Designing a minibinder against maltose O-acetyltransferase

The target is maltose O-acetyltransferase from the Terrabacteria group.

Target sequence: MTTAILKQALAGETLQFTDPRFAEITKISQQNSRIRFDLNGHDHTPTEVIQLITQMTKQPVSATNSINPPFYSDFGRHIFMGENIFINQQCFFVDLGGIYIADHVLIGPRVTILTVNHQEQPALRRNVVCKAVHIQQGAWLGANVTILPGVTVGANAIVGAGALVTKDVPANTIVGGVPAKPIRQIKTS

Starting binder: SFTYERYLREYGALSREEFEAKLRQWEKMAERMREGLRARGFSEEDVEELVERERRRYFRPARR

Predicted starting complex, target first:
Amino acid sequence: MTTAILKQALAGETLQFTDPRFAEITKISQQNSRIRFDLNGHDHTPTEVIQLITQMTKQPVSATNSINPPFYSDFGRHIFMGENIFINQQCFFVDLGGIYIADHVLIGPRVTILTVNHQEQPALRRNVVCKAVHIQQGAWLGANVTILPGVTVGANAIVGAGALVTKDVPANTIVGGVPAKPIRQIKTS
Amino acid sequence: SFTYERYLREYGALSREEFEAKLRQWEKMAERMREGLRARGFSEEDVEELVERERRRYFRPARR
Repeated sequence: MTTAILKQALAGETLQFTDPRFAEITKISQQNSRIRFDLNGHDHTPTEVIQLITQMTKQPVSATNSINPPFYSDFGRHIFMGENIFINQQCFFVDLGGIYIADHVLIGPRVTILTVNHQEQPALRRNVVCKAVHIQQGAWLGANVTILPGVTVGANAIVGAGALVTKDVPANTIVGGVPAKPIRQIKTS
Repeated sequence: SFTYERYLREYGALSREEFEAKLRQWEKMAERMREGLRARGFSEEDVEELVERERRRYFRPARR
């Protein structure tokens, strides 16, 4: 089974570009590209969209979820979804490091979620460093938000449109801006 | 299991009530993670290692 390099990616270990097991990541990405072309190249019913996302992620995806194409994932297999999720058009997920989306999350259009960096030193630049992203229950990401590797967006948090999120967002907090900063707490009652 | 006493030794920032609320949210997240990782064919050993790594990140104080 080829899970060893994938486990390393999810664990945030540095992946050496010269590791021959890197070919497995490339193969999965190529398979995902074919699925992505179908998903984004034809008009699909909501049921057909869910079936294609299920193929992309290699897990059953709840029919309570709504994803509006075009939808882009670089890897596909490391997107982990709960239930009652809405993802609007033109989102871009770089998911090798793991993107975990809990229940009732709302994701606006043109949201980018990143889980991959390259090493800073030029001699090592081809190597890959991953950090997972978690979007917790009930969070709402506004349009054109970017989430950097390793961020957790806390439960019921709101990320204002256009924000660049470089650090964790506490639960029940509204953040905005570049870089995103706390604006205020959300009243829960 | 991850108890408040272990939390205090490792991180030490929350009251018991705040910890218990955060733990409940973590437990939901962790179970979803286990389910997803198992569906992708990871061994139980790798599943628990990955979940434990994410737990440490989840409970780490905001400053590094």

All structures here are computed, so every effect on binding is a prediction rather than a measurement.

1. Problem: What does p.Leu50Ile, in the binder's helix 3, do to the starting parent? Solution: The modelled interface deteriorates. Leu50 nestles against target Lys7, Leu10 and Ala11, whereas isoleucine only grazes that patch. Both are hydrophobic, so branching nearer the backbone probably spoils the fit. Leucine stays.

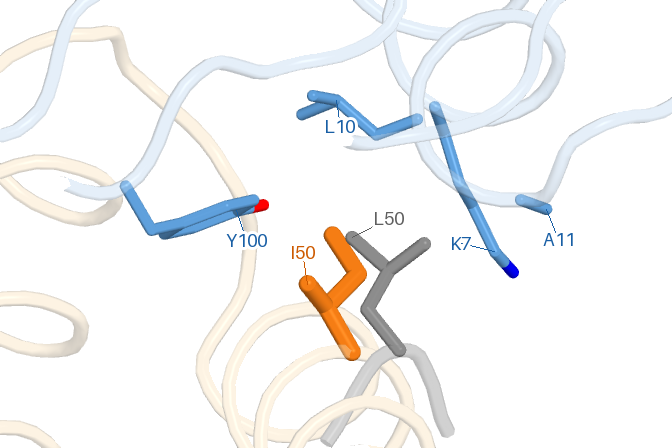
Binder p.Leu50Ile, with the old side chain gray, the new one orange, and target Lys7, Leu10, Ala11 and Tyr100 blue. Throughout, dashed lines are the polar contacts of just the one model drawn; the text counts only contacts that most of the models share.

2. Problem: How does p.Leu50Tyr fare at the same site? Solution: It is predicted to be severely damaging. The mutant has no reliable docked arrangement, so its contacts are unknown. A bulky ring may not fit the space that leucine fills, and the parent stands.

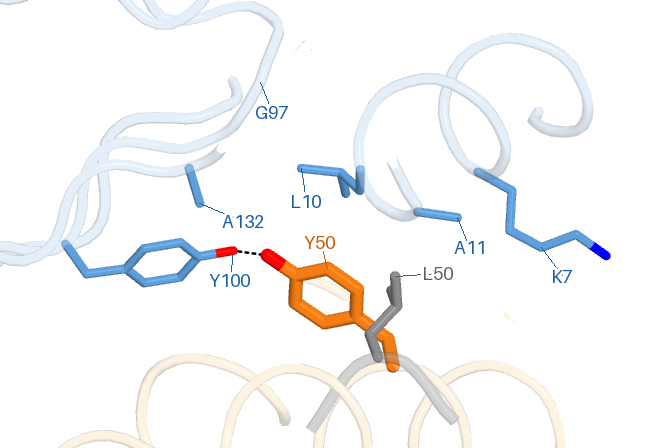
Binder p.Leu50Tyr near target Lys7, Leu10, Ala11 and Tyr100.

3. Problem: What follows from p.Met29Asn + p.Gly36Thr + p.Arg64Gln, in helix 2 and the tail? Solution: The set is expected to hurt greatly and is dropped. In the parent, Met29 rests on target His134, Gly36 skims target Gln59 and Phe80, and Arg64 has no lasting partner. The mutant's placement is uncertain; lost hydrophobic packing or crowding at position 36 could be responsible.

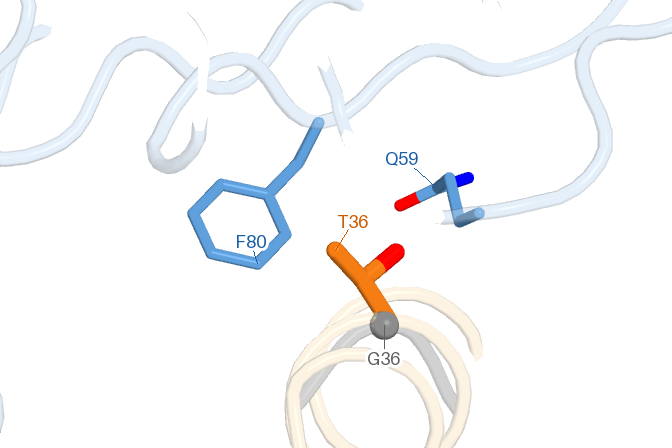
Binder p.Gly36Thr, overlaid on the parent's pose, beside target Gln59 and Phe80.

4. Problem: What happens when p.Glu54Gln removes a charge from helix 3? Solution: The modelled interface improves, and this mutant becomes the parent. Gln54 preserves the hydrogen bond to target His134, adds one to the backbone of target Leu10, and lies against target Tyr100 and His134. A neutral amide is probably easier to bury there than a carboxylate.

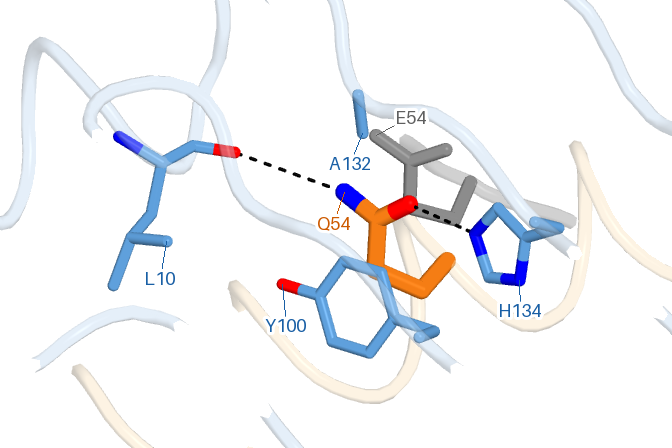
Binder p.Glu54Gln among target Leu10, Tyr100, Ala132 and His134.

5. Problem: How does p.Arg40Tyr + p.Gln54Ile + p.Ala62Tyr, spanning helix 2, helix 3 and the tail, compare? Solution: It is predicted to be tolerated but is not adopted. Tyr40 trades backbone hydrogen bonds with target Thr57 and Arg77 for new packing against target Leu6 and Ile28. Ile54 still meets target Tyr100 but loses glutamine's hydrogen bonds, while Tyr62 gains one to target Gln136. Gains and losses may cancel.

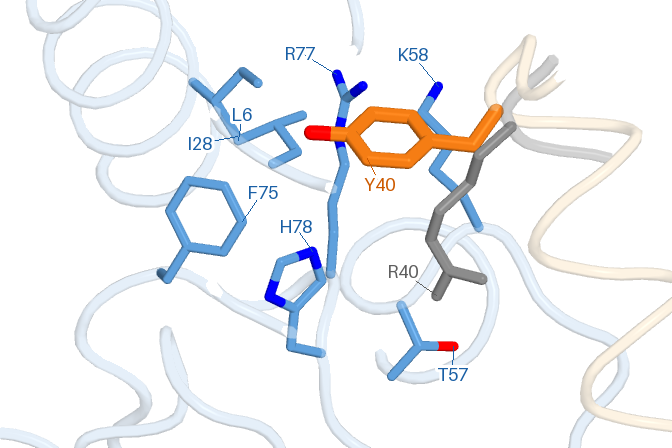
Binder p.Arg40Tyr with target Leu6, Ile28, Thr57 and Arg77.

6. Problem: What does a positive charge, p.Gln54Arg, do in helix 3? Solution: The modelled interface deteriorates sharply, leaving no dependable binding geometry. Arginine may be too long for glutamine's place beside target Tyr100 and His134. Together with glutamate, it suggests that this site disfavors either charge. Gln54 remains.

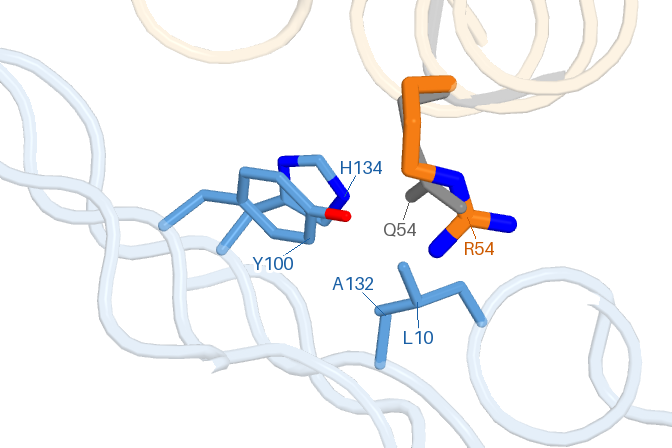
Binder p.Gln54Arg near target Leu10, Tyr100 and His134.

7. Problem: And a hydrophobic substitution there, p.Gln54Leu? Solution: Little change is expected, so the parent stays. Leucine retains contact with target Tyr100 but cannot make glutamine's hydrogen bonds to target Leu10 and His134. Those bonds appear dispensable, with neutrality and moderate size mattering more.

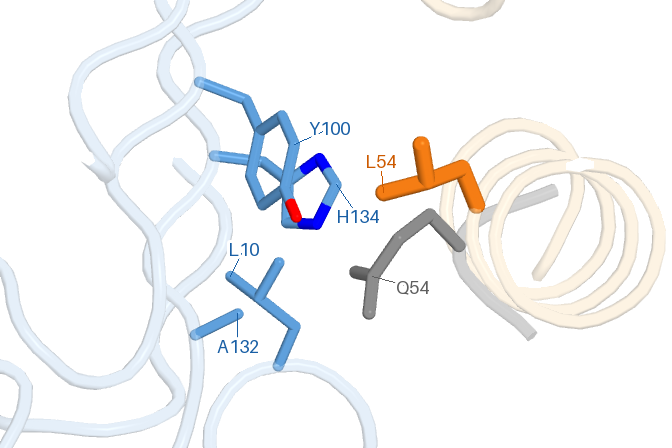
Binder p.Gln54Leu beside target Leu10, Tyr100 and His134.

8. Problem: What is the effect of p.Gln25Arg + p.Gly36Ile + p.Tyr58His, across helices 2 and 3? Solution: Predicted to be very damaging, it is discarded. The parent's Gln25 and Tyr58 lean on target Gln137 and Gln136, respectively, but the mutant cannot be placed reliably. Crowding at binder position 36 is again plausible, although no mutant isolates it.

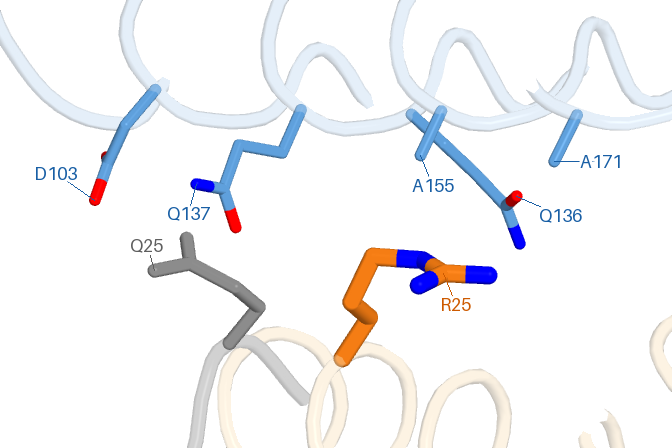
Binder p.Gln25Arg with target Asp103, Gln136 and Gln137.

9. Problem: How does the loop between helices 2 and 3 respond to p.Phe42Met? Solution: This substitution is expected to hurt badly. Phe42 covers target Thr3, Leu6 and Lys7, of which methionine holds only Lys7. A flexible chain seems a poor replacement for the broad, rigid ring, which is retained.

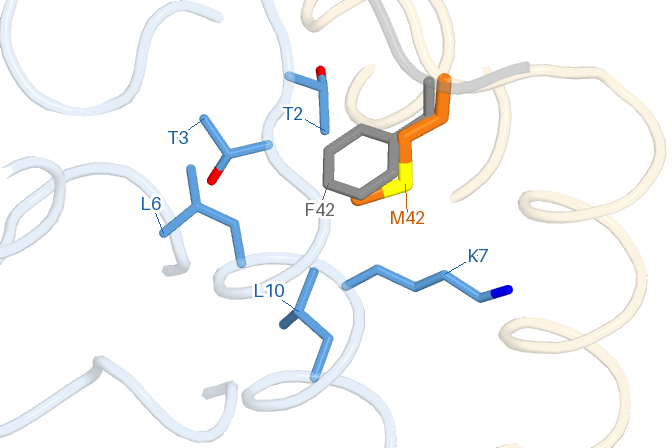
Binder p.Phe42Met near target Thr3, Leu6, Lys7 and Leu10.

10. Problem: What comes of p.Arg32Ser + p.Arg53Trp, in helices 2 and 3? Solution: The modelled interface deteriorates greatly, so both arginines stay. Arg32 contacts target Gly82, and Arg53 hydrogen-bonds to the backbone of target Ala11. Serine may be too short or tryptophan too bulky, but there is no trustworthy mutant pose to consult.

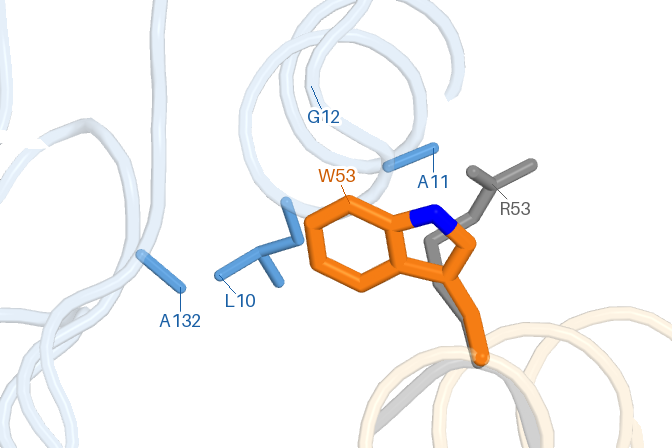
Binder p.Arg53Trp, superimposed on the parent's pose, with target Leu10, Ala11 and Gly12.

11. Problem: What does the charge reversal p.Glu27Lys do in helix 2? Solution: It is predicted to be advantageous and joins the parent. Neither side chain touches the target consistently, although binder Gln25 gains a hydrogen bond to target Gln137. Direct contacts do not explain the result; longer-range electrostatics may contribute.

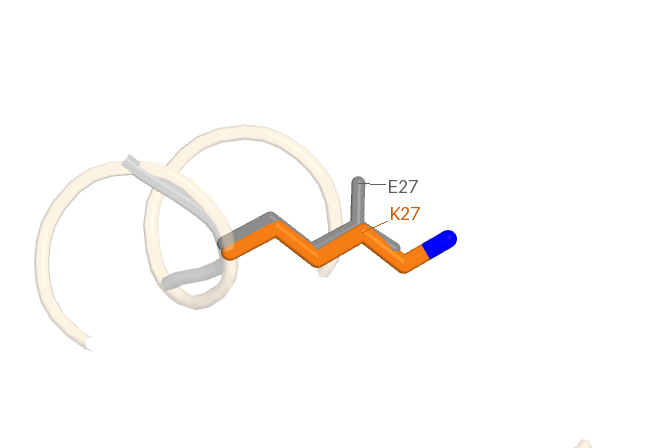
Binder p.Glu27Lys, with no target residue close enough to draw.

12. Problem: How does p.Met29Val + p.Ala39Gln + p.Phe42His, in helix 2 and the following loop, perform? Solution: It is expected to hurt substantially and is rejected. The shorter Val29 reaches target Tyr100 but no longer Ile101 or Ala102, and binder Arg32 loses its salt bridge to target Asp103. Gln39 only brushes the target. His42 keeps phenylalanine's partners, though it is more polar. Reduced hydrophobic packing is one possible cause.

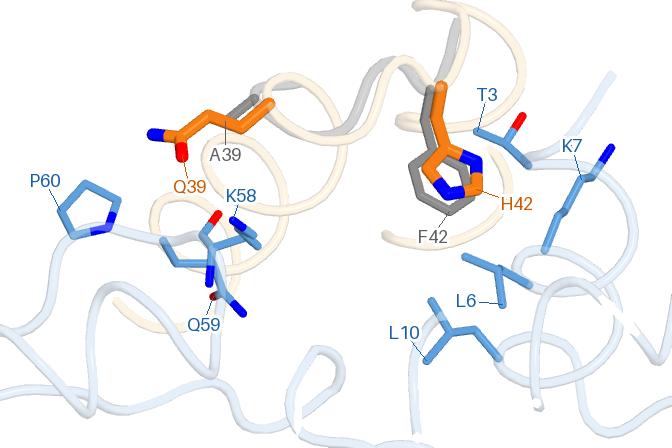
Binder p.Phe42His + p.Ala39Gln near target Leu6, Lys7, Lys58 and Gln59.

13. Problem: What results from p.Glu49Ile + p.Arg57Leu + p.Arg63Leu, in helix 3 and the tail? Solution: The modelled interface deteriorates, and the parent is kept. Ile49 forfeits a salt bridge to target Lys7, Leu57 loses hydrogen bonds to target Ala132, Gly150 and Thr152, and position 63 remains peripheral. Hydrocarbon side chains cannot replace these polar links, which probably explains the cost.

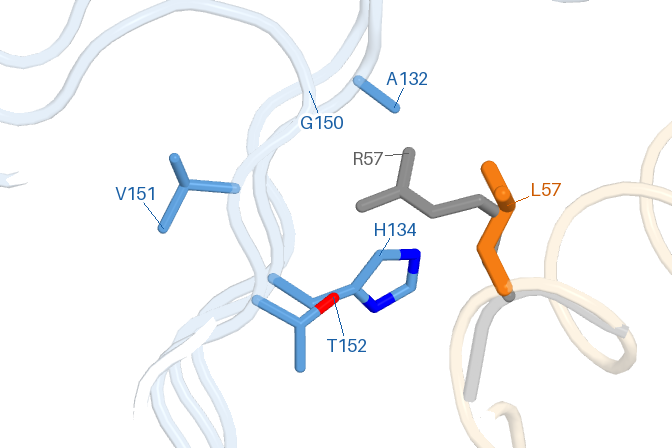
Binder p.Arg57Leu with target Ala132, His134, Gly150 and Thr152.

14. Problem: Where does p.Gln25His + p.Met29Leu, both in helix 2, lead? Solution: The pair is expected to help and is carried forward. Leu29 keeps methionine's partners and adds target Phe80 and Met81, while His25 hydrogen-bonds to target Asp103 instead of Gln137. Binder Arg32 loses its bridge to that aspartate. Fuller hydrophobic packing may outweigh the loss, but neither substitution can be credited alone.

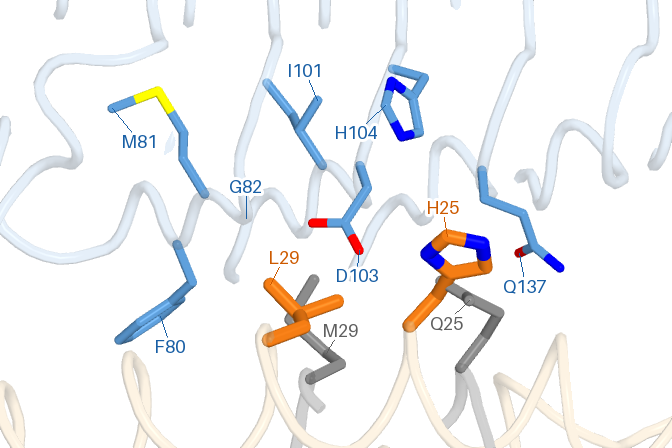
Binder p.Gln25His + p.Met29Leu among target Phe80, Met81, Asp103 and Gln137.

15. Problem: What does the charge reversal p.Glu45Lys do in helix 3? Solution: The modelled interface is essentially unchanged, and the parent stays. Neither residue engages the target steadily, which probably explains the tolerance. Binder Arg32 picks up a contact with target Ser62, without evident benefit.

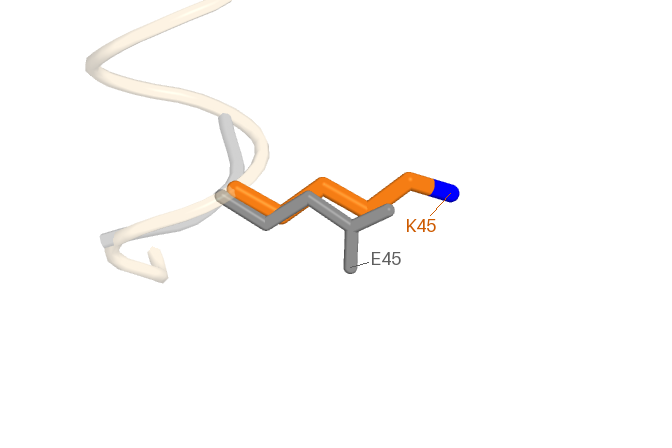
Binder p.Glu45Lys, with no target residue near enough to show.

16. Problem: What about p.Met33Ile + p.Arg40Leu + p.Glu45Lys, in helices 2 and 3? Solution: The modelled interface improves, giving a new parent. Ile33 maintains contact with target Phe80 and Tyr100. Leu40 settles against target Gln59, Arg77 and Phe80, and its backbone hydrogen-bonds to target Thr2. Binder Leu37 and Phe42 regain target Phe80 and Leu10, respectively. Since p.Glu45Lys alone is neutral, the helix 2 substitutions likely contribute by consolidating this hydrophobic cluster.

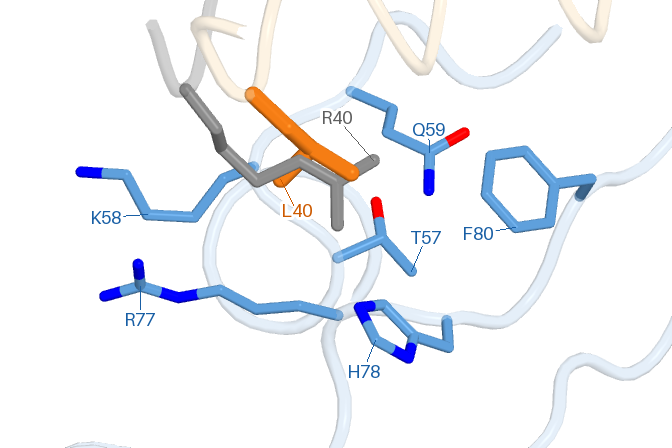
Binder p.Arg40Leu beside target Gln59, Arg77 and Phe80.

17. Problem: How does helix 3 respond to p.Arg57Gln? Solution: The substitution is predicted to be tolerated, though Arg57 is retained. Glutamine reproduces the hydrogen bonds to target Thr152 and the backbones of target Ala132 and Gly150. Since leucine loses these in mutant 13, hydrogen bonding seems more relevant here than positive charge.

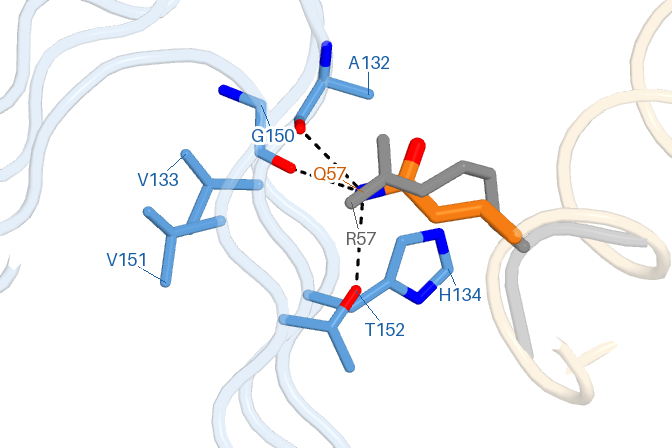
Binder p.Arg57Gln with target Ala132, His134, Gly150 and Thr152.

The best design is mutant 16, whose confidently modelled interface improves greatly on the start. It carries p.Gln25His + p.Glu27Lys + p.Met29Leu + p.Met33Ile + p.Arg40Leu + p.Glu45Lys + p.Glu54Gln.

Final binder: SFTYERYLREYGALSREEFEAKLRHWKKLAERIREGLRALGFSEKDVEELVERQRRRYFRPARR

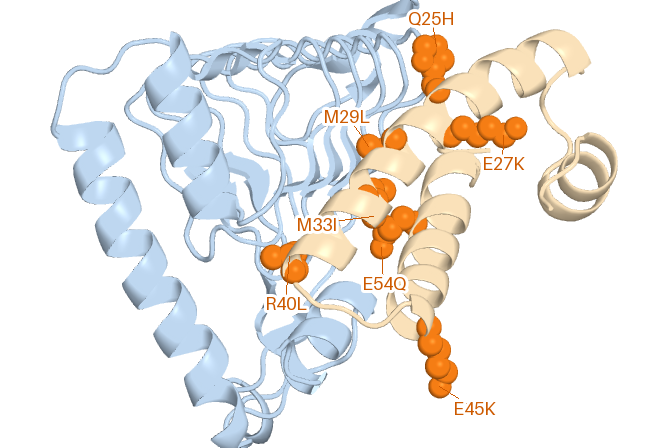
The final complex, with the target pale blue, the binder pale orange and side chains that differ from the start as orange spheres.

The predictions favor a hydrophobic face on binder helix 2, with Leu29, Ile33, Leu37 and Leu40 covering the region around target Phe80, Tyr100 and Ala102. Against the target's N-terminal helix, they favor the ring of Phe42 and the particular shape of Leu50. Binder position 54 suits an uncharged, medium-sized side chain beside target Tyr100.

Polar binder residues surround this core. Asp46 and Glu49 pair with target Lys7, Lys28 and Arg32 pair with target Asp103 and Glu83, and positions 53 and 57 donate hydrogen bonds to the target backbone. Lysine is favored over glutamate at binder position 27 despite lacking a steady contact.

The predictions argue against charge at binder position 54, isoleucine or tyrosine at 50, and methionine at 42. On weaker evidence from combined substitutions, they also discourage enlarging Gly36, placing valine or asparagine at 29, and replacing the polar contacts of helix 3 with hydrophobic side chains.